Mutating a minibinder against a bacterial DNA-binding protein

The surface covered by the binder lay in the C-terminal part of the target, a bacterial DNA-binding protein. It was formed mainly by two helical stretches, where leucine, valine and tyrosine sat among small and charged residues. The binder was a 63-residue helical miniprotein. All structures and outcomes described here were computed, and none was measured in an experiment.

Target sequence: MTDRFYSVEQVAELLGLHVRTVRTYVRDGKLPAARIGKQYRIAHDDLEAFTGLPITTATATGGTRHAEASCIVEIDSIDRAMADRVTTLLTATATTRGPGGPALRVETSYDPARARLKVIVLGGLADTARLLDYMDGVLTS

Starting binder sequence: SKEARDERRLKIYAHIVLVHVKENVDLDFAQEMNDKMAALISNPKMRRIYESVKKKLDEARAQ

Predicted structure:
Amino acid sequence: MTDRFYSVEQVAELLGLHVRTVRTYVRDGKLPAARIGKQYRIAHDDLEAFTGLPITTATATGGTRHAEASCIVEIDSIDRAMADRVTTLLTATATTRGPGGPALRVETSYDPARARLKVIVLGGLADTARLLDYMDGVLTS
Amino acid sequence: SKEARDERRLKIYAHIVLVHVKENVDLDFAQEMNDKMAALISNPKMRRIYESVKKKLDEARAQ
């Protein structure tokens, strides 16, 4: 039904097992898992194969959906001073997110011959939306 | 509502000011943004945010 991933904790809850037991299955290779960041992720299909049964999940308890955005913004007719204000804002905002947060990457490239600034944002949906709001705030000032 | 839009915008401007204060660059631009915050104040919450940001900007400019 869905191409979803589960954490070790979610699998334990679904199967009524201790988390330690699920970790042992992953460590021993009995339950296939991919490491994404600091956590193991178990694919829905692999979990169904492991149990031999269809797995149906509820979404009411805060969900495990993940969204990432890849955003390219090209701004024309922008001088160096305004491009610097945008660049300072976005890079400092991205840098001050502690190391434990979701990944957020910002790249900027200013072309003075064309008076054009290119901005690339890679990050979570909320972080990306926030950076777009900040950029708009500077540009419409 | 207008108040909700203005509060959202005021908070965006606050962040812009505080970033430039922290990085200690282009404080004249930060001042322009702080002045735009003042124009948006329509309730006590917005005023408190504005005054907090203004204090930090004033301290940075006094250095």

At the start, the binder's first helix laid I12, H15, I16 and V19 across the target, while F29, M33 and K36 reached it from the second helix. Salt bridges joined binder R8 to target D133 and binder D26 to target R85. Each trial was made from the best design so far and compared with it, and every mutation was in the binder.

Trial 1 was E23->A, near the end of the first helix, where the glutamate rested against target T88 and A92. The mutation was expected to reduce affinity. Alanine made no lasting contact with the target, probably because a methyl group could not span the gap that the longer glutamate had filled. The starting design was kept.

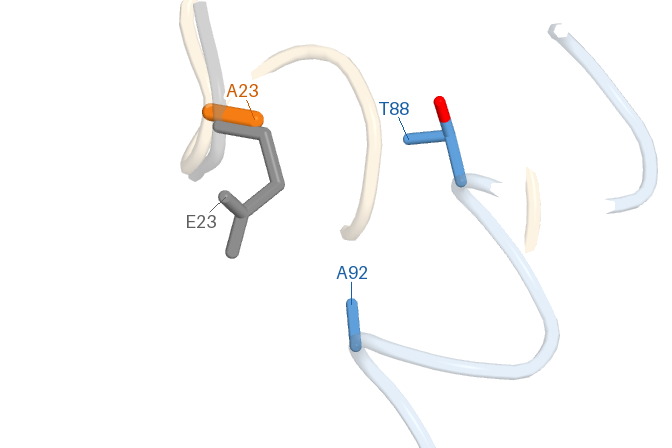
E23->A beside target T88 and A92, with the old side chain in gray, the new one in orange and target residues in blue. These views use one predicted model apiece and draw its polar contacts as dashes; a bond that most other predictions lack is treated as absent in the text.

Trial 2, H15->E, replaced a first-helix histidine that hydrogen-bonded to target T93 and leaned on target Y134. It was predicted to be tolerated, with no clear gain, and was not adopted. The glutamate stayed against Y134 and now hydrogen-bonded to it. The binder shifted as well, bringing its I16 off target G137 and V138 and onto Y134. One polar contact seemed to have been traded for another of similar worth.

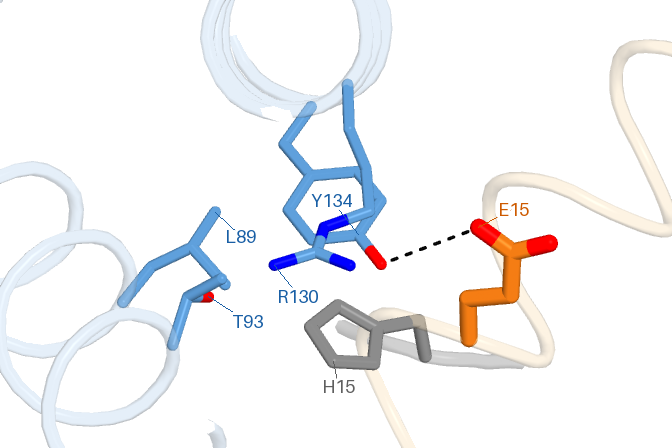
H15->E with target L89, T93, R130 and Y134.

In trial 3, Y13->H changed a first-helix tyrosine that only grazed target G137. The prediction was that this would be damaging. Histidine had no steady hold on the target. Glycine leaves the backbone exposed, and the larger tyrosine may have covered it better, although so faint a contact explained little.

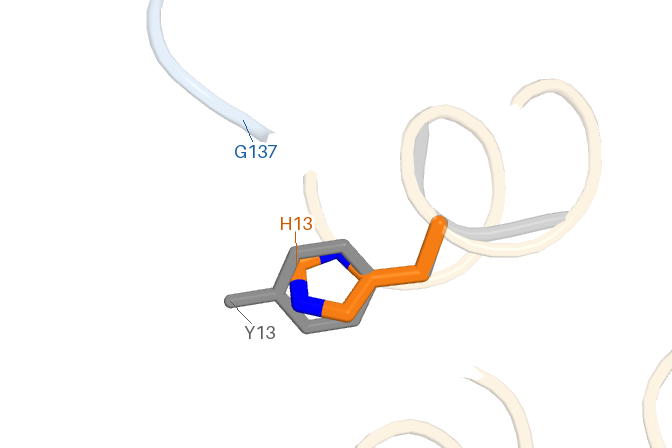
Y13->H near target G137.

Trial 4 made V19->T at a first-helix position nestled against target T88 and L89. Expected affinity was essentially unchanged, and the starting design stayed in place. Threonine kept the contact with L89 but not with T88. It has nearly the shape of valine, which probably let it fit despite its hydroxyl.

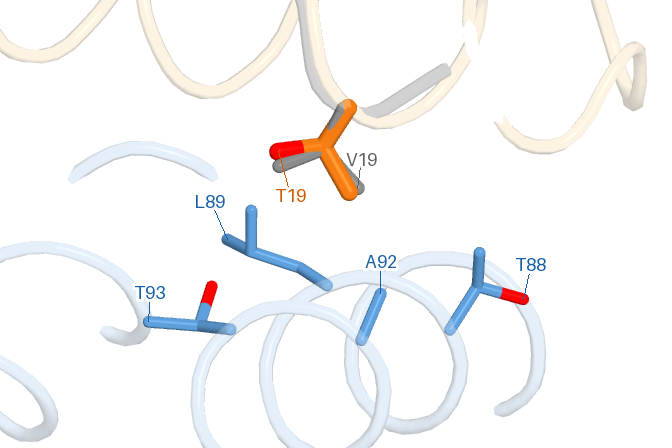
V19->T with target T88, L89, A92 and T93.

Trial 5 put V19->Y at the same position, again removing the valine that met target T88 and L89. This was predicted to be severely damaging. The binder could no longer be placed on the target with any certainty. A likely reason was that the aromatic ring needed far more room than the facing helix allowed.

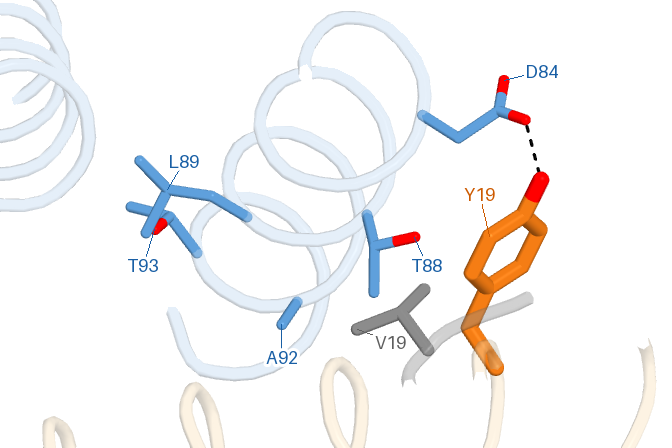
V19->Y with target D84, T88, L89, A92 and T93.

Trial 6, H15->L, returned to the histidine that bonded to target T93 and touched target Y134. A reduction in affinity was expected. Leucine lay against target L89 and Y134 but could form no side-chain hydrogen bond, and binder E23 lost touch with target T88 and A92. Since glutamate had been tolerated, the position appeared to favor a hydrogen-bonding group over extra hydrophobic surface.

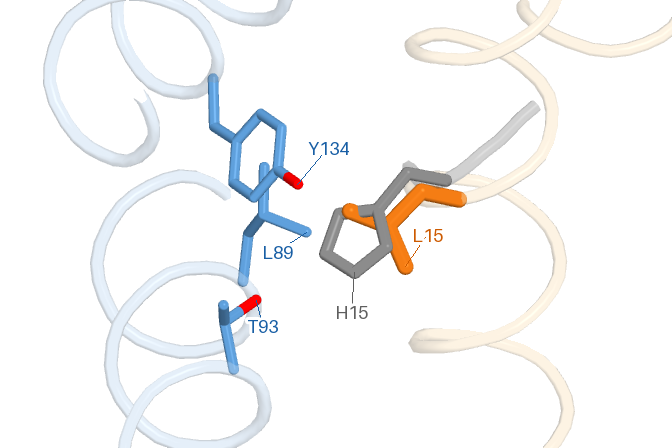
H15->L with target L89, T93 and Y134.

Trial 7 combined H15->E + V19->T + A38->K. The histidine had contacted target T93 and Y134, the valine had met target T88 and L89, and A38, in the second helix, had no stable partner on the target. Together they were predicted to be damaging. The binder shifted, with its E15 bonded to target Y134, its T19 against target A92 and T93, and its K38 still out of contact. The first two mutations had each been tolerated alone, so either they combined poorly or the lysine carried a cost, and the trial could not tell which.

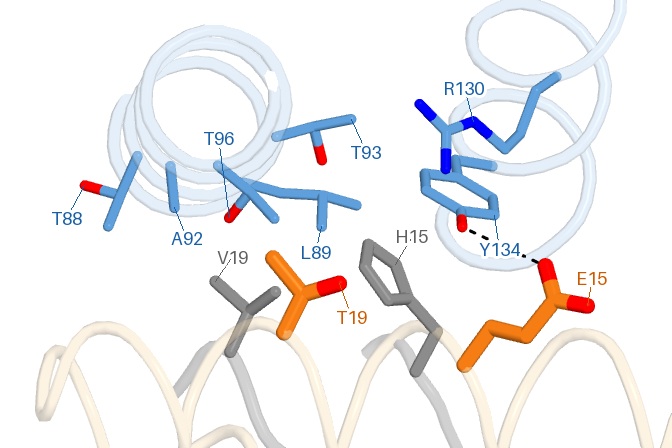
V19->T and H15->E with target T88, L89, A92, T93, T96, R130 and Y134.

Trial 8 was R8->H + V19->Q + K22->G, all in the first helix. R8 had formed the salt bridge to target D133, V19 had sat against target T88 and L89, and K22 had brushed target T96. The set was expected to reduce affinity sharply, and no reliable binding arrangement emerged. Removing a charge pair, putting a longer polar group in a snug site and introducing a helix-weakening glycine could each have contributed.

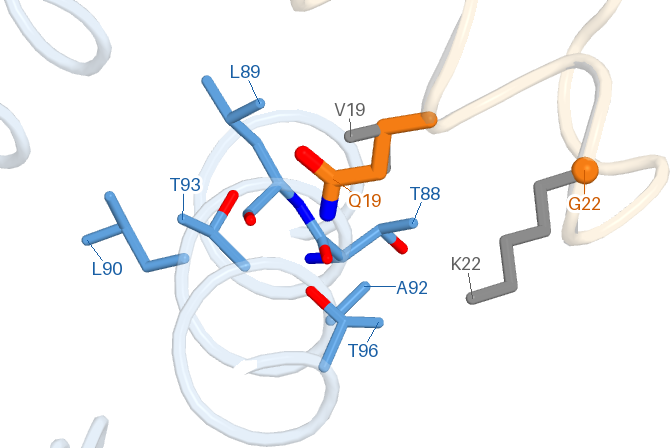
V19->Q and K22->G, with the variant laid onto the earlier design's pose, near target T88, L89, L90, A92, T93 and T96.

Trial 9 tested I16->H in the middle of the first helix, where isoleucine fitted among target L89, G137 and V138. The predicted damage was large, and the modelled complex became too uncertain to read contacts from. The isoleucine had bridged both target helices at a nonpolar spot, which probably suited a flat, polar ring poorly.

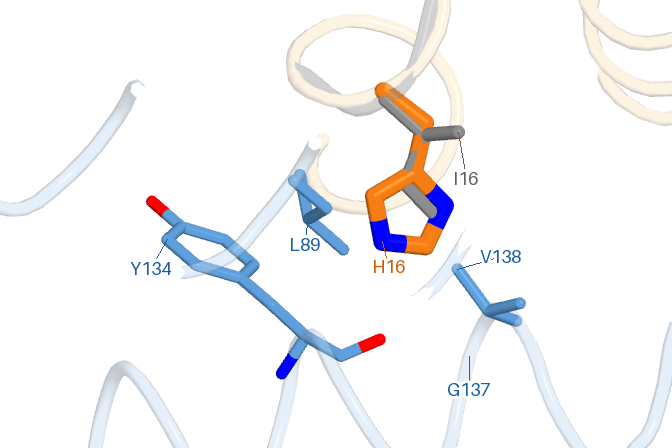
I16->H, with the variant laid onto the earlier design's pose, near target L89, Y134, G137 and V138.

Trial 10 made I12->H one helical turn earlier, where the side chain pressed against target D133 and Y134. Here too a steep fall in affinity was expected, and the binder found no dependable placement. The branched hydrocarbon had presumably covered the tyrosine in a way that histidine could not, even with an aspartate nearby as a possible partner.

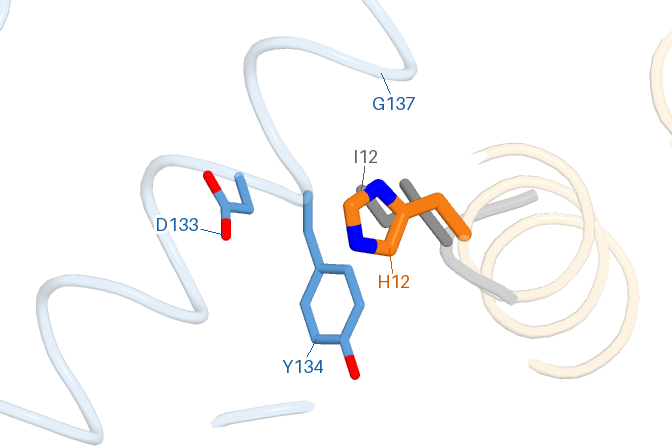
I12->H with target D133, Y134 and G137.

Trial 11 brought together R8->N + E23->T + D26->Q. Binder R8 and the loop residue D26 had been salt-bridged to target D133 and R85 respectively, while E23 had touched target T88 and A92. The combination was predicted to be highly damaging. In the binder, N8 made no steady contact, T23 kept only target A92, and Q26 merely skimmed target D84, R85 and T88. Losing both salt bridges was a plausible cause, though no mutation could be singled out.

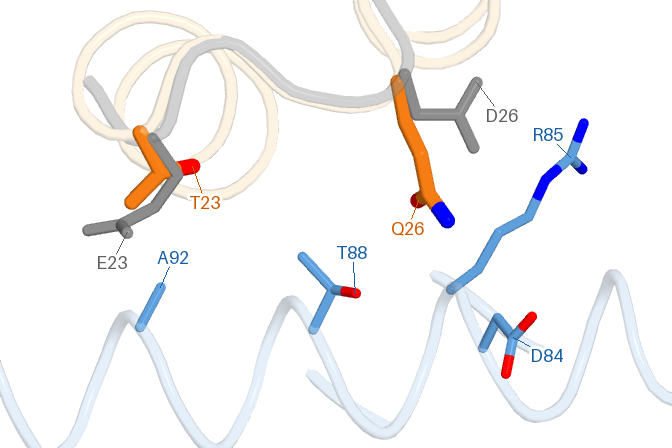
D26->Q and E23->T, with the old binder laid onto the new pose, near target D84, R85, T88 and A92.

Trial 12, H20->L, altered a first-helix histidine that was only in glancing contact with target R85 and T88. It was expected to enhance affinity and became the best design so far. Leucine settled against target L89, a hydrophobic pairing that probably suited the spot better. The whole binder also moved, so the gain may not have been purely local. Binder Y13 came onto target G137, binder K11 formed a salt bridge with target D45, and binder H15 gave up its bond to target T93.

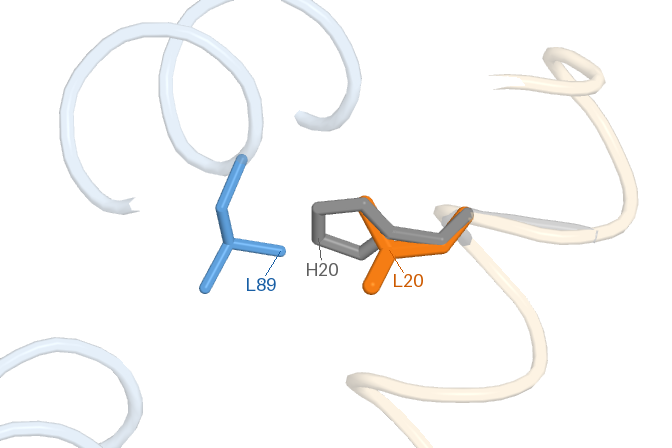
H20->L, with the old binder laid onto the new pose, beside target L89.

Trial 13 tried V19->T on the design carrying L20, in which the valine now sat against target L89, A92 and T93. This time the mutation was predicted to be damaging, and valine was retained. Threonine touched the same residues, but the salt bridges from binder K11 and R48 to target D45 and D46 disappeared. The local contacts did not explain the difference from trial 4, though a hydroxyl may have been harder to accommodate in the shifted interface.

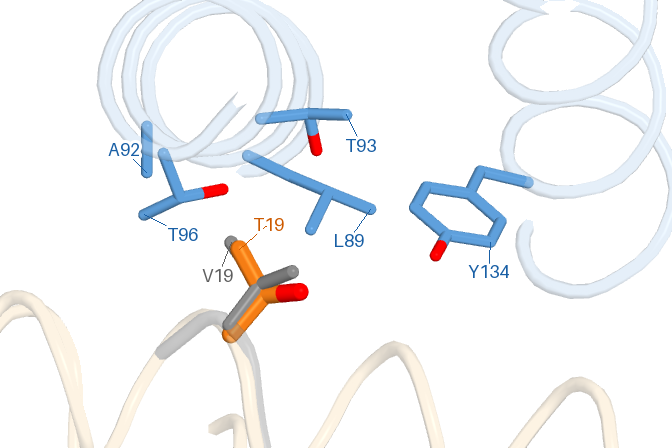
V19->T with target L89, A92, T93, T96 and Y134.

Trial 14 introduced V19->P, replacing the same valine against target L89, A92 and T93. It was expected to reduce affinity greatly. Proline kept A92 and T93 but lost L89, and as the binder shifted, its I12 came away from target D133 and Y134. Proline lacks the backbone NH that a helix relies on, so it probably distorted the main binding helix.

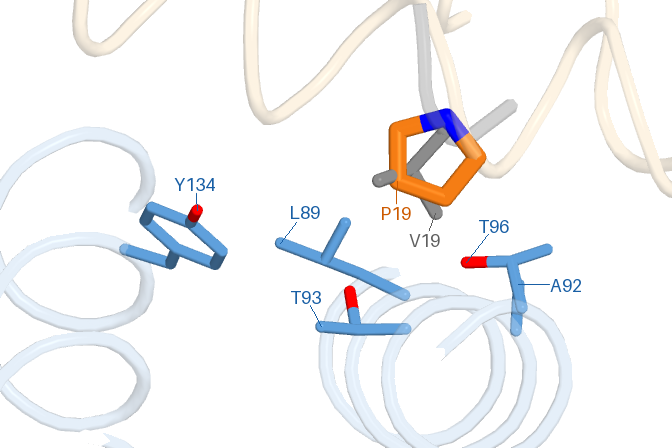
V19->P with target L89, A92, T93, T96 and Y134.

Trial 15 applied H15->E to the L20 design, where the histidine hydrogen-bonded to target E48 and lay against target Y134. The mutation was predicted to be advantageous and was carried forward. Glutamate both touched Y134 and hydrogen-bonded to it, while the salt bridges to target D45 and D46 were lost. The same mutation had made no clear difference in trial 2, when it cost the bond to target T93. That bond was already gone here, which may have made the exchange more favorable.

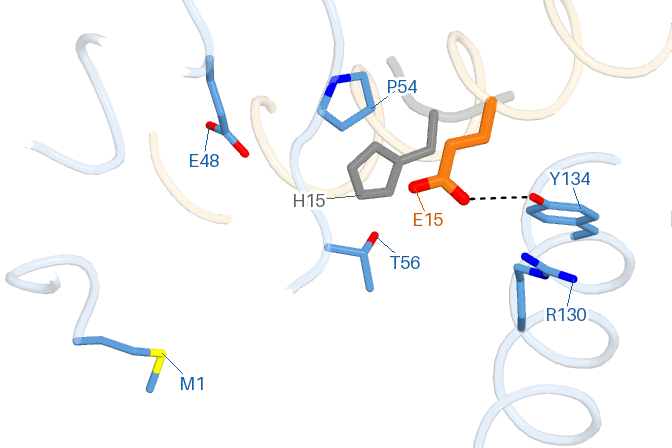
H15->E with target M1, E48, P54, T56, R130 and Y134.

Trial 16 was R9->Y + E23->A + S52->H, made on the design with L20 and E15. R9, early in the first helix, had loosely approached target D136, G137 and T140. E23 had contacted target A92 and T95 and hydrogen-bonded to target T96, and S52, in the third helix, had touched target G52. The set was expected to enhance affinity, and all three mutations were kept. The new tyrosine lay across target D136, G137 and T140 and hydrogen-bonded to D136. Binder R8 gained a salt bridge to that aspartate, and binder Y13 bonded to the backbone of G137. A23 made only faint contact and H52 nothing stable. The contacts pointed to the tyrosine as a likely contributor, but it was never tested alone.

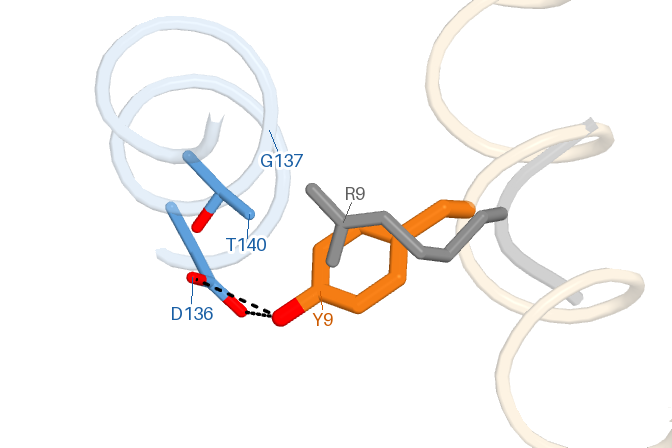
R9->Y with target D136, G137 and T140.

The best design overall carried R9->Y + H15->E + H20->L + E23->A + S52->H. Its predicted affinity was far better than that of the starting design, and its interface was modelled with confidence.

Final binder sequence: SKEARDERYLKIYAEIVLVLVKANVDLDFAQEMNDKMAALISNPKMRRIYEHVKKKLDEARAQ

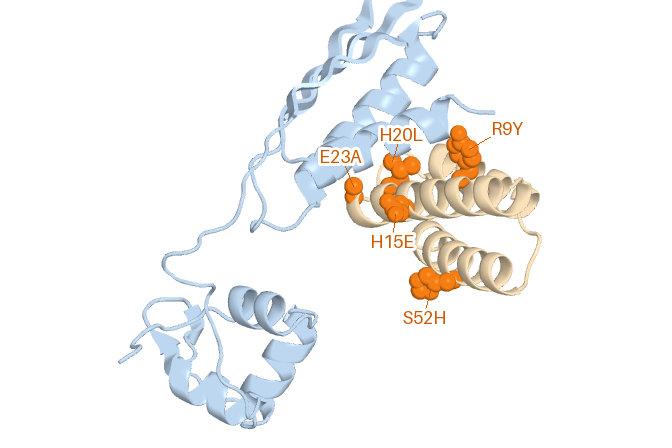
The final complex, with the target in pale blue, the binder in pale orange and the side chains that differ from the start as orange spheres.

Overall, the predictions favored a binder whose first helix presented aliphatic side chains to target L89 and Y134. Binder I12, I16, V19 and L20 supplied that core, with F29 alongside on target R85 and V138. Binder position 19 did best with compact valine, and position 15 with a hydrogen-bonding side chain, ultimately glutamate paired with target Y134. At the rim, the favored design used Y9 and Y13 to cover the region around target G137, R8 to meet target D133 and D136, and E32 to meet target R85.

The predictions argued against histidine at binder positions 12, 13 and 16, leucine at 15, and tyrosine or proline at 19, where even threonine was at best tolerated. Combinations that removed R8 also fared badly. Shortening E23 to alanine was unfavorable alone in the starting design and was accepted only alongside other mutations, so it could not be counted as a preference of the target.